Designing a nanobody against a Chloroflexota nucleotidyltransferase domain protein

The target was the polymerase beta nucleotidyltransferase domain-containing protein from Chloroflexota.

Target sequence: MSHHISPEQLARYRETHRKRREARARALAARREQAWAEARKAARLLKEEFGAQRVVLFGSLVREGGRFFDERSDIDLAVWGMGWRDLLRAWSRLNASPFTFAFDVMLIEDARPSLRERIEHEGVNL

Starting nanobody, numbered sequentially rather than by an antibody scheme: DVQLQESGGGLVQAGGSLRLSCAASGSLLSMRLVGWWRQAPGKEREFVARIRRGDDPFLADSVKGRFTISIDSAENTLALQMNRLKPEDTAVYYCFAARRDVYWGQGTQVTVSS

Predicted complex (target, then binder):
């Protein structure tokens, strides 16, 4: 009966599915490591070239060990000491080569109170 | 690639009102940041108002209480309602939108006469 899946075919299917899940997990872990590396480079650029005094990484890369950081996720940065005159230029720099991730740059003045509290308590100073 | 087109500029008496509109070829709701800048003759560009996705609008102190910024998702336009206009509001007004890239409009002239 070629229309019924044998125990051997089912085992092969489950093994293939497991291997794909493991490969995806490794890829996401590697992507998180790369995202952290780029976030640190971005913070240095913001401080050195755009006058930022403090840069905090927050959002999905930080929360719950980066469990929900995936291929579509942004790197979220909160910035102190940088003005609006510089924001869009900094945005363009961080969202172009050599950076490979999408960056969302927020001046801390723009964060509503609940988000600011979360950034202060859960974020990582870079 | 997103194109932005401003409209609604013109000449208005001091104390009057204008509504600027910015039509976008791509979804404004997909943008992380949208807003308006202006540039008066001989001056640097100045932020007027912005909306970050998921947050309340932010307006410059010089226009707070007089201007309102909003997105019309059905029409896919960004609007700037300008009330109680002053001669100091005379400028070219530019809309912008940012996702990964930053997109700018061509600008629309607003002139406020006394």
């Amino acid at each position: 009966m070629s229309h019924h899946i044998s125990p051997e075919q089912l085992a092969r299917y489950r093994e293939t599915h497991r291997k794909r899940r493991e490969a995806r997990a490794r890829a996401l872990a590697a992507r998180r490591e790369q995202a952290w590396a780029e976030a640190r480079k971005a913070a240095r650029l913001l401080k050195e070239e755009f006058g930022a005094q403090r840069v905090v990484l927050f959002g999905s890369l930080v929360r719950e060990g980066g469990r929900f950081f995936d291929e579509r996720s942004d790197i979220d940065l909160a910035v102190w000491g940088m003005g609006w005159r510089d924001l869009l230029r900094a945005w363009s720099r961080l969202n172009a080569s050599p950076f490979t991730f999408a960056f969302d740059v927020m001046l801390i003045e723009d964060a509503r109170p609940s988000l600011r509290e979360r950034i202060e308590h859960e974020g990582v100073n870079l | 690639d997103v194109q932005l087109q401003e409209s609604g500029g013109g000449l208005v008496q001091a104390g009057g009102s204008l509504r600027l509109s910015c039509a976008a070829s791509g979804s404004l709701l997909s943008m992380r940041l949208v807003g308006w800048w202006r540039q008066a003759p001989g001056k640097e560009r100045e932020f007027v108002a912005r909306i970050r996705r998921g947050d309340d609008p932010f307006l410059a102190d010089s226009v707070k209480g007089r201007f309102t910024i909003s997105i019309d998702s059905a029409e896919n336009t960004l609007a700037l309602q300008m009330n109680r206009l002053k001669p100091e509001d005379t400028a070219v007004y530019y809309c912008f939108a940012a996702r990964r890239d930053v997109y700018w409009g061509q600008g629309t002239q607003v002139t406020v006469s006394s």

All structures and outcomes here came from computational predictions of the interface, and none was measured.

In round 1, adding D55H to the binder was predicted to tighten binding. The aspartate, in CDR2, had formed a salt bridge with target R112, whereas histidine only grazed target M106, D110, R112 and L115. Such light contacts did not explain the gain. H55 entered the working design.

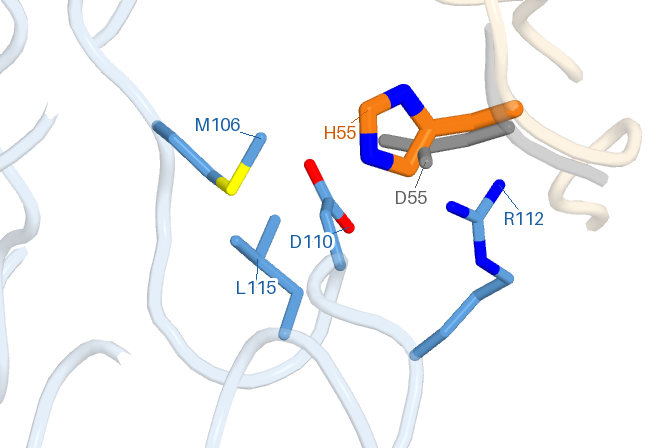
D55H is shown with the old side chain gray, the new one orange, and target M106, D110, R112 and L115 blue. These views use one predicted model apiece and draw its polar contacts as dashes; some don't hold up in repeat predictions, and the text doesn't count them.

With R32L in CDR1 and R50M in CDR2, the round 2 binder was predicted to bind far less tightly than the working design. Binder R32 had paired with target D74, and binder R50 with target D110. Neutral side chains cannot make those salt bridges, a plausible cost, but the variant could not be placed reliably on the target.

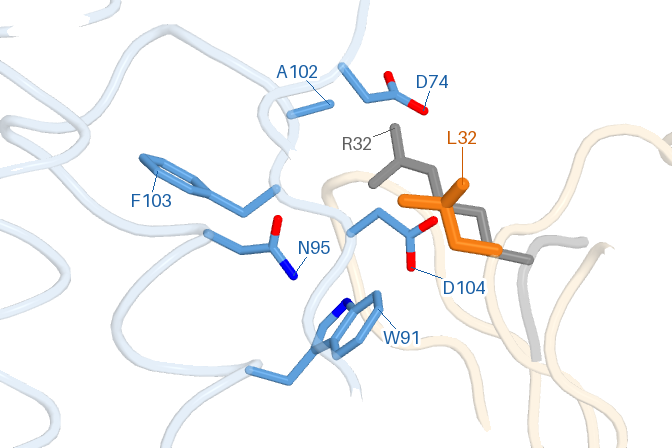
R32L is shown with target D74, W91 and D104.

In round 3, predicted affinity for the G54Q and R100S variant went down. In CDR3, binder R100 had hydrogen bonded to the backbone of target N95 and T100, while the shorter serine only brushed target W91 and N95. Glutamine at CDR2 position 54 found no lasting partner. Lost reach at position 100 may have mattered, although neither substitution was tested alone.

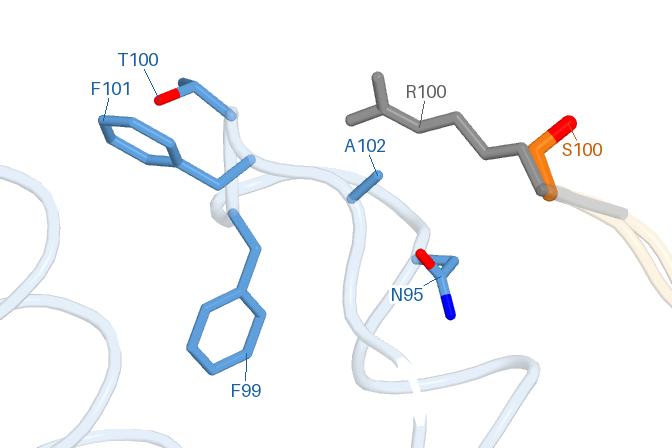
R100S is shown with target N95, T100 and A102.

Round 4 combined R32L and R50I, and with these included, the binder was expected to fall far short of the working design. Binder L32 still lay against target W91, and binder I50 against target W84, but their salt bridges to target D74 and D110 were gone. Binder R53 took up target D74, which apparently did not make up for the charge removed near these acids.

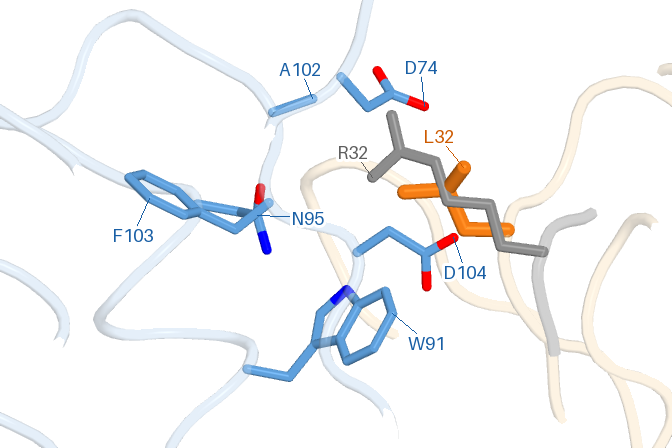
R32L is shown alongside target D74, W91, N95 and D104.

In round 5, adding R50L and R52W to CDR2 was predicted to weaken binding greatly. Binder R52 had formed a salt bridge with target D104 and a hydrogen bond to the backbone of target V105, while binder R50 had paired with target D110. No dependable binding geometry emerged, so lost charge and tryptophan's bulk remained only possible causes.

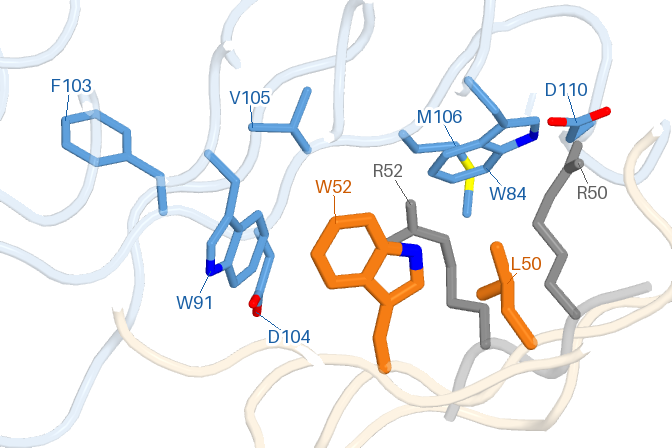
R50L and R52W are shown with target W84, D104, V105 and D110.

With R32G and R52Y, the round 6 binder was modelled as binding more tightly. Binder Y52 gave up the salt bridge to target D104 but laid its ring against target W91, M106 and D110, and hydrogen bonded to D110 and the backbone of target L107. Binder G32 made little contact, and binder R53 took over target D74. The ring may have suited this partly hydrophobic surface, with glycine leaving room nearby. Both substitutions were carried forward.

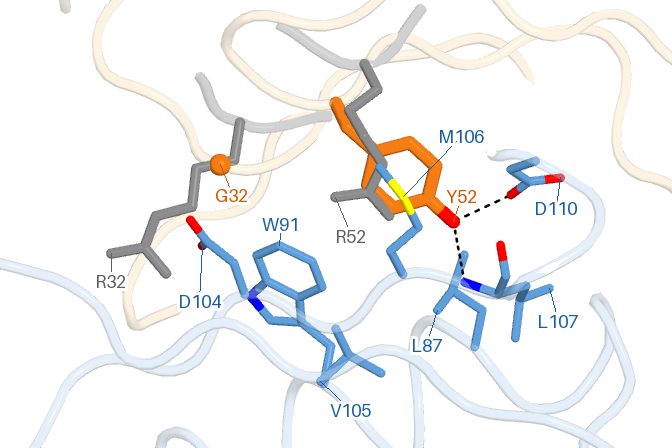
R52Y and R32G are shown with target W91, M106, L107 and D110.

In round 7, predicted affinity for the R53L and A98F variant dropped sharply. In CDR2, leucine lost the salt bridges that binder R53 had made with target D74 and D104. In CDR3, phenylalanine kept alanine's contact with target W91 and also reached target S92, while binder Y52 lost its hydrogen bond to target L107. Lost charge, crowding, or both could have been responsible.

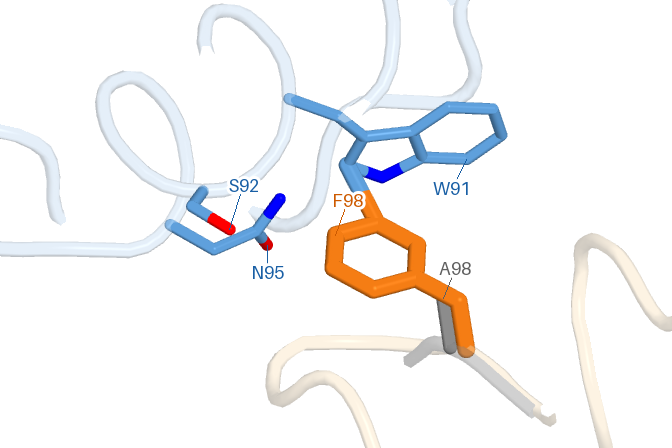
A98F is shown with target W91, S92 and N95.

As long as it carried Y52F and D101T, the round 8 binder was expected to underperform the working design. Without the hydroxyl, binder F52 made no hydrogen bonds to target L107 or D110, though its ring gained contact with target L87 and V105. CDR3 position 101 had no consistent partner before or after, but nearby binder R99 lost a salt bridge to target D74.

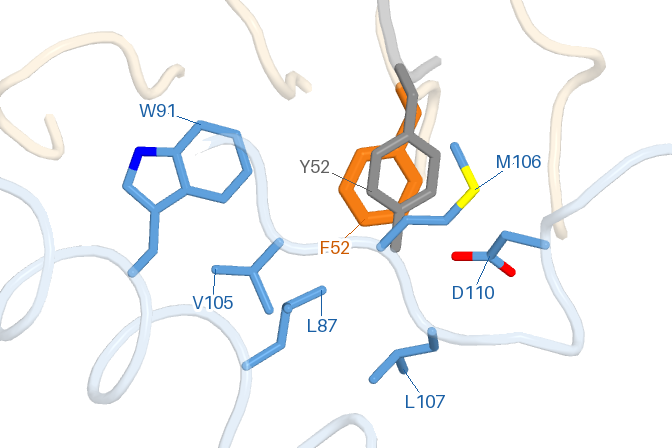
Y52F is shown with target L87, V105, L107 and D110.

In round 9, adding F96L and D101T to CDR3 made essentially no difference to predicted binding. Leucine rested on target L88 as phenylalanine had, suggesting that this contact did not need a ring, and binder T101 stayed unengaged. Elsewhere, the backbone of binder R45 gained a hydrogen bond to target R85, while some packing on target L87 was lost. Neither substitution was kept.

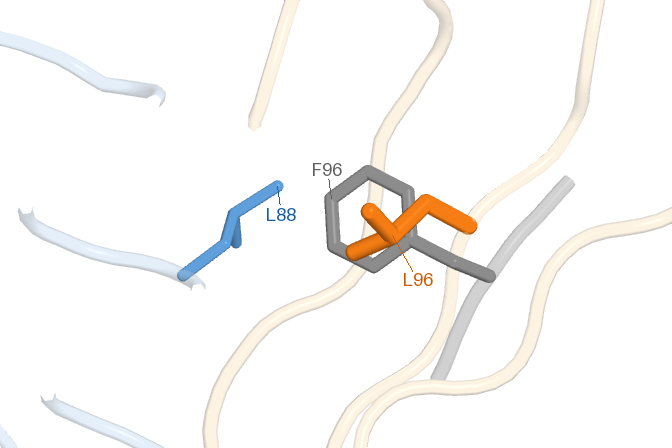
F96L is shown with target L88.

With S30G and Y52F, the round 10 binder was predicted to hold the target much less tightly. Binder F52 again exchanged hydrogen bonds for hydrophobic contact, and binder R99 again lost target D74. CDR1 position 30 made no stable contact as either residue. Glycine might have loosened that loop, but the contacts did not account for the size of the drop.

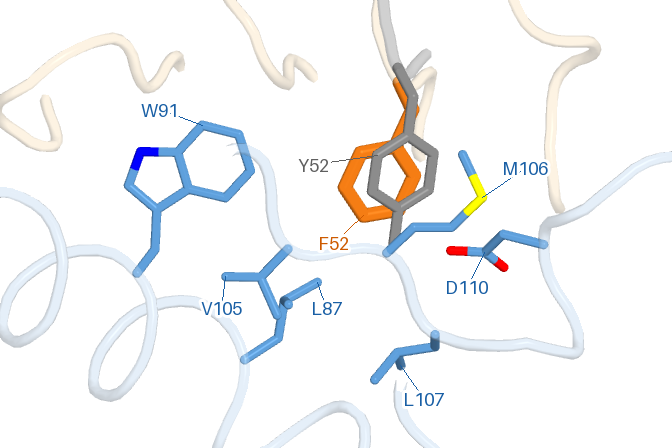
Y52F is shown alongside target L87, V105, M106 and D110.

In round 11, predicted affinity for the F58W and F96Y variant fell. Binder W58, in CDR2, still lay against target E109 and D110, and binder Y96 against target L88. The unchanged partners offered no clear explanation, though a larger ring at 58 or a hydroxyl beside the target's leucine could have fitted less well.

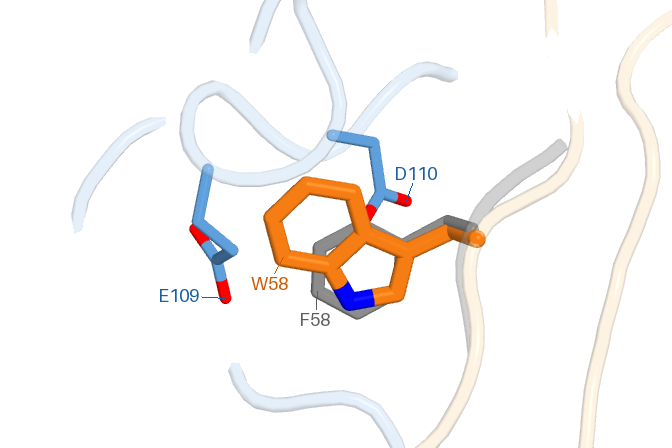
F58W is shown with target E109 and D110.

Round 12 paired Y52F with F96L, and with both included, the binder was predicted to outbind the working design. Binder F52 nestled against target L87, V105, M106, L107 and D110, while binder L96 kept the contact with target L88. Binder R45 and R100 gained backbone hydrogen bonds to target R85 and N95, respectively.

Y52F had appeared in two losing variants that retained binder F96, and F96L in a neutral one that retained binder Y52. The smaller leucine may have let the nanobody settle in a way that suited F52, although those earlier variants carried other substitutions too. Both changes joined the working design.

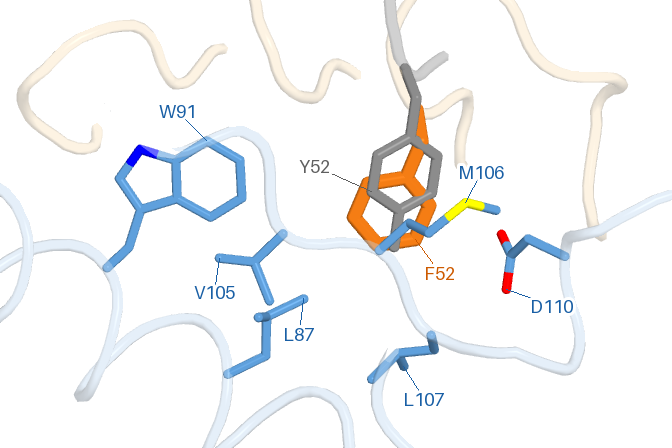
Y52F is shown among target L87, V105, M106, L107 and D110.

In round 13, adding G32A and F58S was expected to make binding much weaker. Serine hydrogen bonded to target D110 but gave up the ring's contact with target E109. Alanine touched target W91, and binder F52 lost its contact with target L107. A small polar group may have been a poor replacement for the ring, or the added methyl may have disturbed the fit.

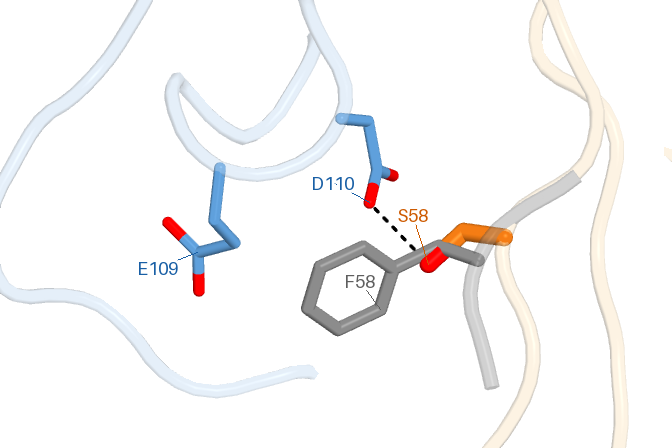
F58S is shown with target E109 and D110.

With H55D and L96F, which restored two starting residues, the round 14 binder was modelled as binding far less tightly. Binder H55 had by now settled against target M106 and L115, whereas aspartate found no lasting partner. Binder F96 still met target L88, but binder F52 lost target L87 and L107. This fitted the idea that positions 52 and 96 were coupled, without isolating that effect.

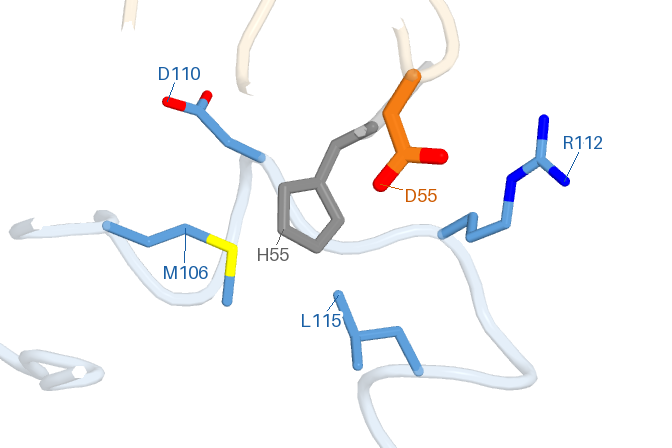
H55D is shown with target M106, R112 and L115.

In round 15, predicted affinity for the R50N and F58W variant went down steeply. Asparagine offered target D110 a neutral hydrogen bond in place of arginine's salt bridge. Tryptophan kept the contacts with target E109 and D110, but binder F52 slipped off target L87 and L107. Every variant lacking binder R50 had fared much worse, suggesting that its charge mattered, though it was never replaced alone.

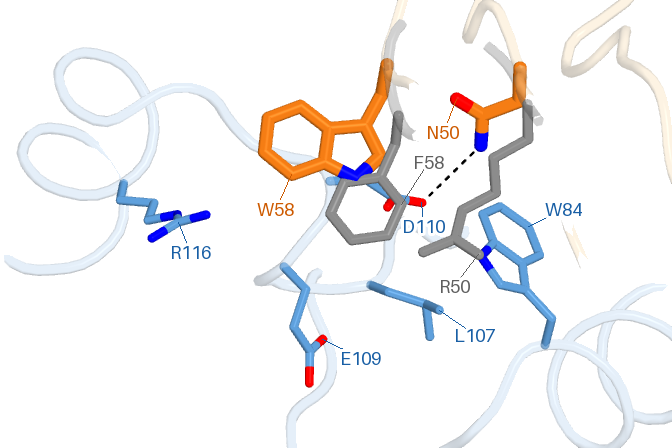
F58W and R50N are shown with target W84, L107, E109 and D110.

As long as it carried F52E and D56Q, the round 16 binder was predicted to trail the working design by a wide margin. In CDR2, binder D56 had only skimmed target D110 and R112, while binder F52 had covered a largely hydrophobic patch. Glutamate there would probably be costly to bury and repelled by target D110, but the modelled complex was too uncertain to confirm this.

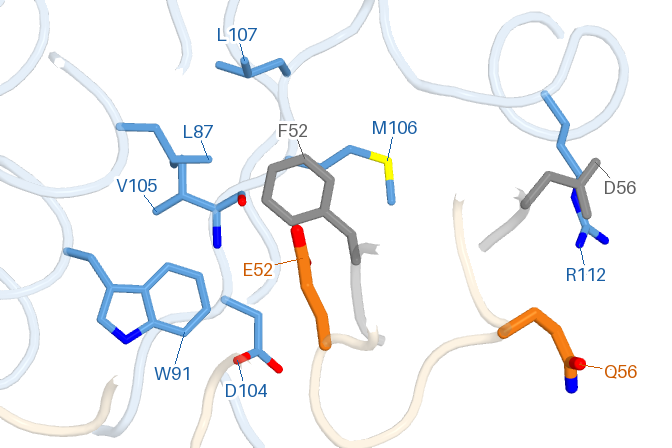
F52E and D56Q are shown with target L87, V105, M106, L107 and R112.

In round 17, adding R53S and R100N was predicted to weaken binding greatly. Serine lost the salt bridges to target D74 and D104. Asparagine scarcely reached target N95, where binder R100 had made a backbone hydrogen bond while also leaning on target A102. As in rounds 3 and 7, shorter neutral residues seemed unable to stand in for these arginines.

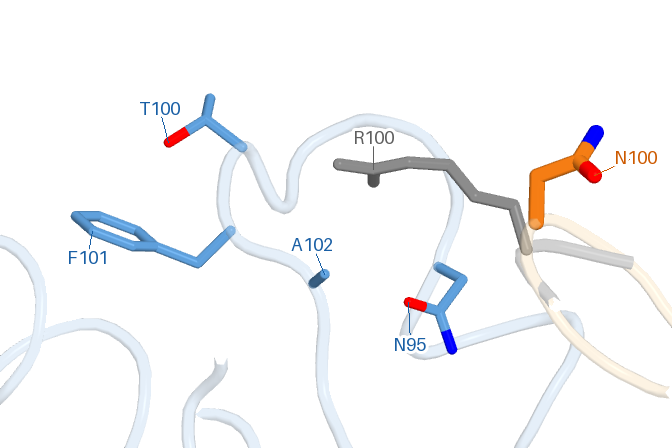
R100N is shown with target N95 and A102.

With A98T alone, the round 18 binder was computed to bind less tightly. Threonine still touched target W91, but binder L33 lost its contact with that tryptophan, binder F52 left target V105, and binder R100 no longer pressed against target N95. The branched, polar side chain probably fitted this CDR3 site less well and shifted the surrounding interface.

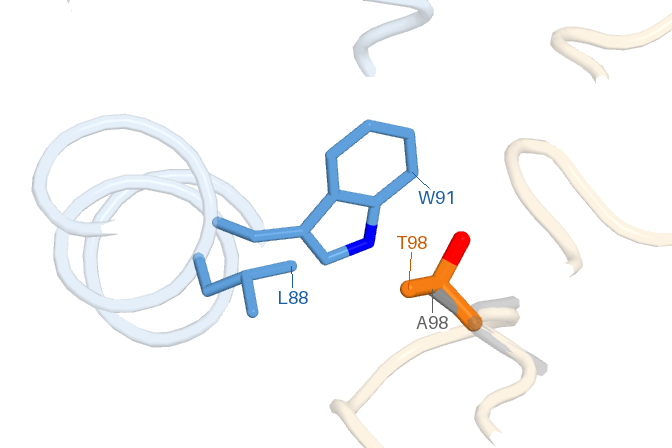
A98T is shown with target L88 and W91.

In round 19, predicted affinity for the D56H and L96Y variant fell sharply. Histidine, like aspartate, hardly engaged target D110 and R112. Tyrosine stayed on target L88, but binder F52 lost target L87 and L107, and binder E44 lost its salt bridge to target R85. As in round 14, a ring at 96 may have unseated F52.

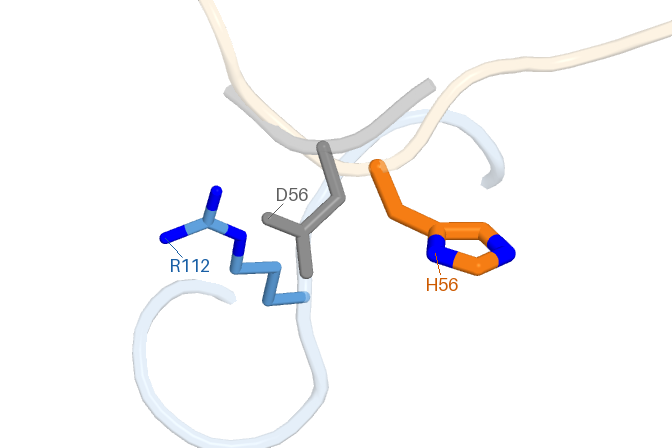
D56H is shown with target R112.

The best design overall came from round 12. It differed from the start by R32G, R52F, D55H and F96L, had a confidently modelled interface, and was predicted to bind far better than the starting nanobody.

Final sequence: DVQLQESGGGLVQAGGSLRLSCAASGSLLSMGLVGWWRQAPGKEREFVARIFRGHDPFLADSVKGRFTISIDSAENTLALQMNRLKPEDTAVYYCLAARRDVYWGQGTQVTVSS

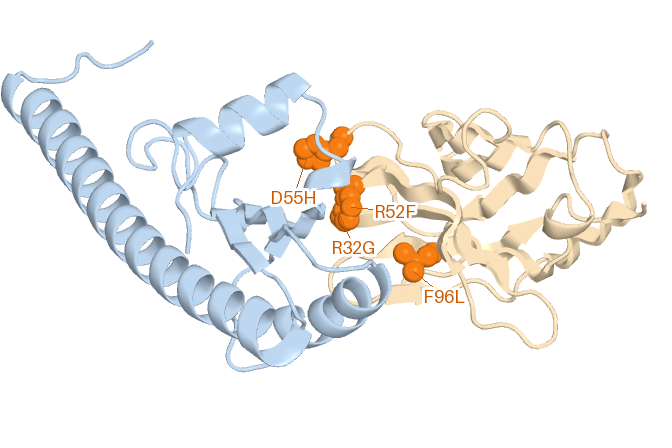
The final complex is shown with the target pale blue, the binder pale orange, and side chains that differ from the start as orange spheres.

Against this target, the predictions favored a hydrophobic center flanked by salt bridges. Binder F52 covered target L87 and the strand from V105 to L107, and did best alongside leucine at binder 96, on target L88. With phenylalanine at 96, the tyrosine at 52 fared better. Binder R50 paired with target D110, binder R53 with target D74 and D104, and binder R100 reached target N95. The favored design also had histidine at 55 against target M106 and L115, phenylalanine at 58 against target E109 and D110, and small residues at 32 and 98 near target W91. Binder framework contacts with target W84, R85 and L88 completed the interface, though those framework residues were never varied.

The predictions disfavored variants that removed the binder's arginines at 50, 53 or 100, placed an acid at 52, restored one at 55, replaced F58 with serine or tryptophan, put tyrosine at 96, or enlarged A98. Most of these changes came in pairs, so the clearest single-position preferences were histidine over aspartate at 55 and alanine over threonine at 98.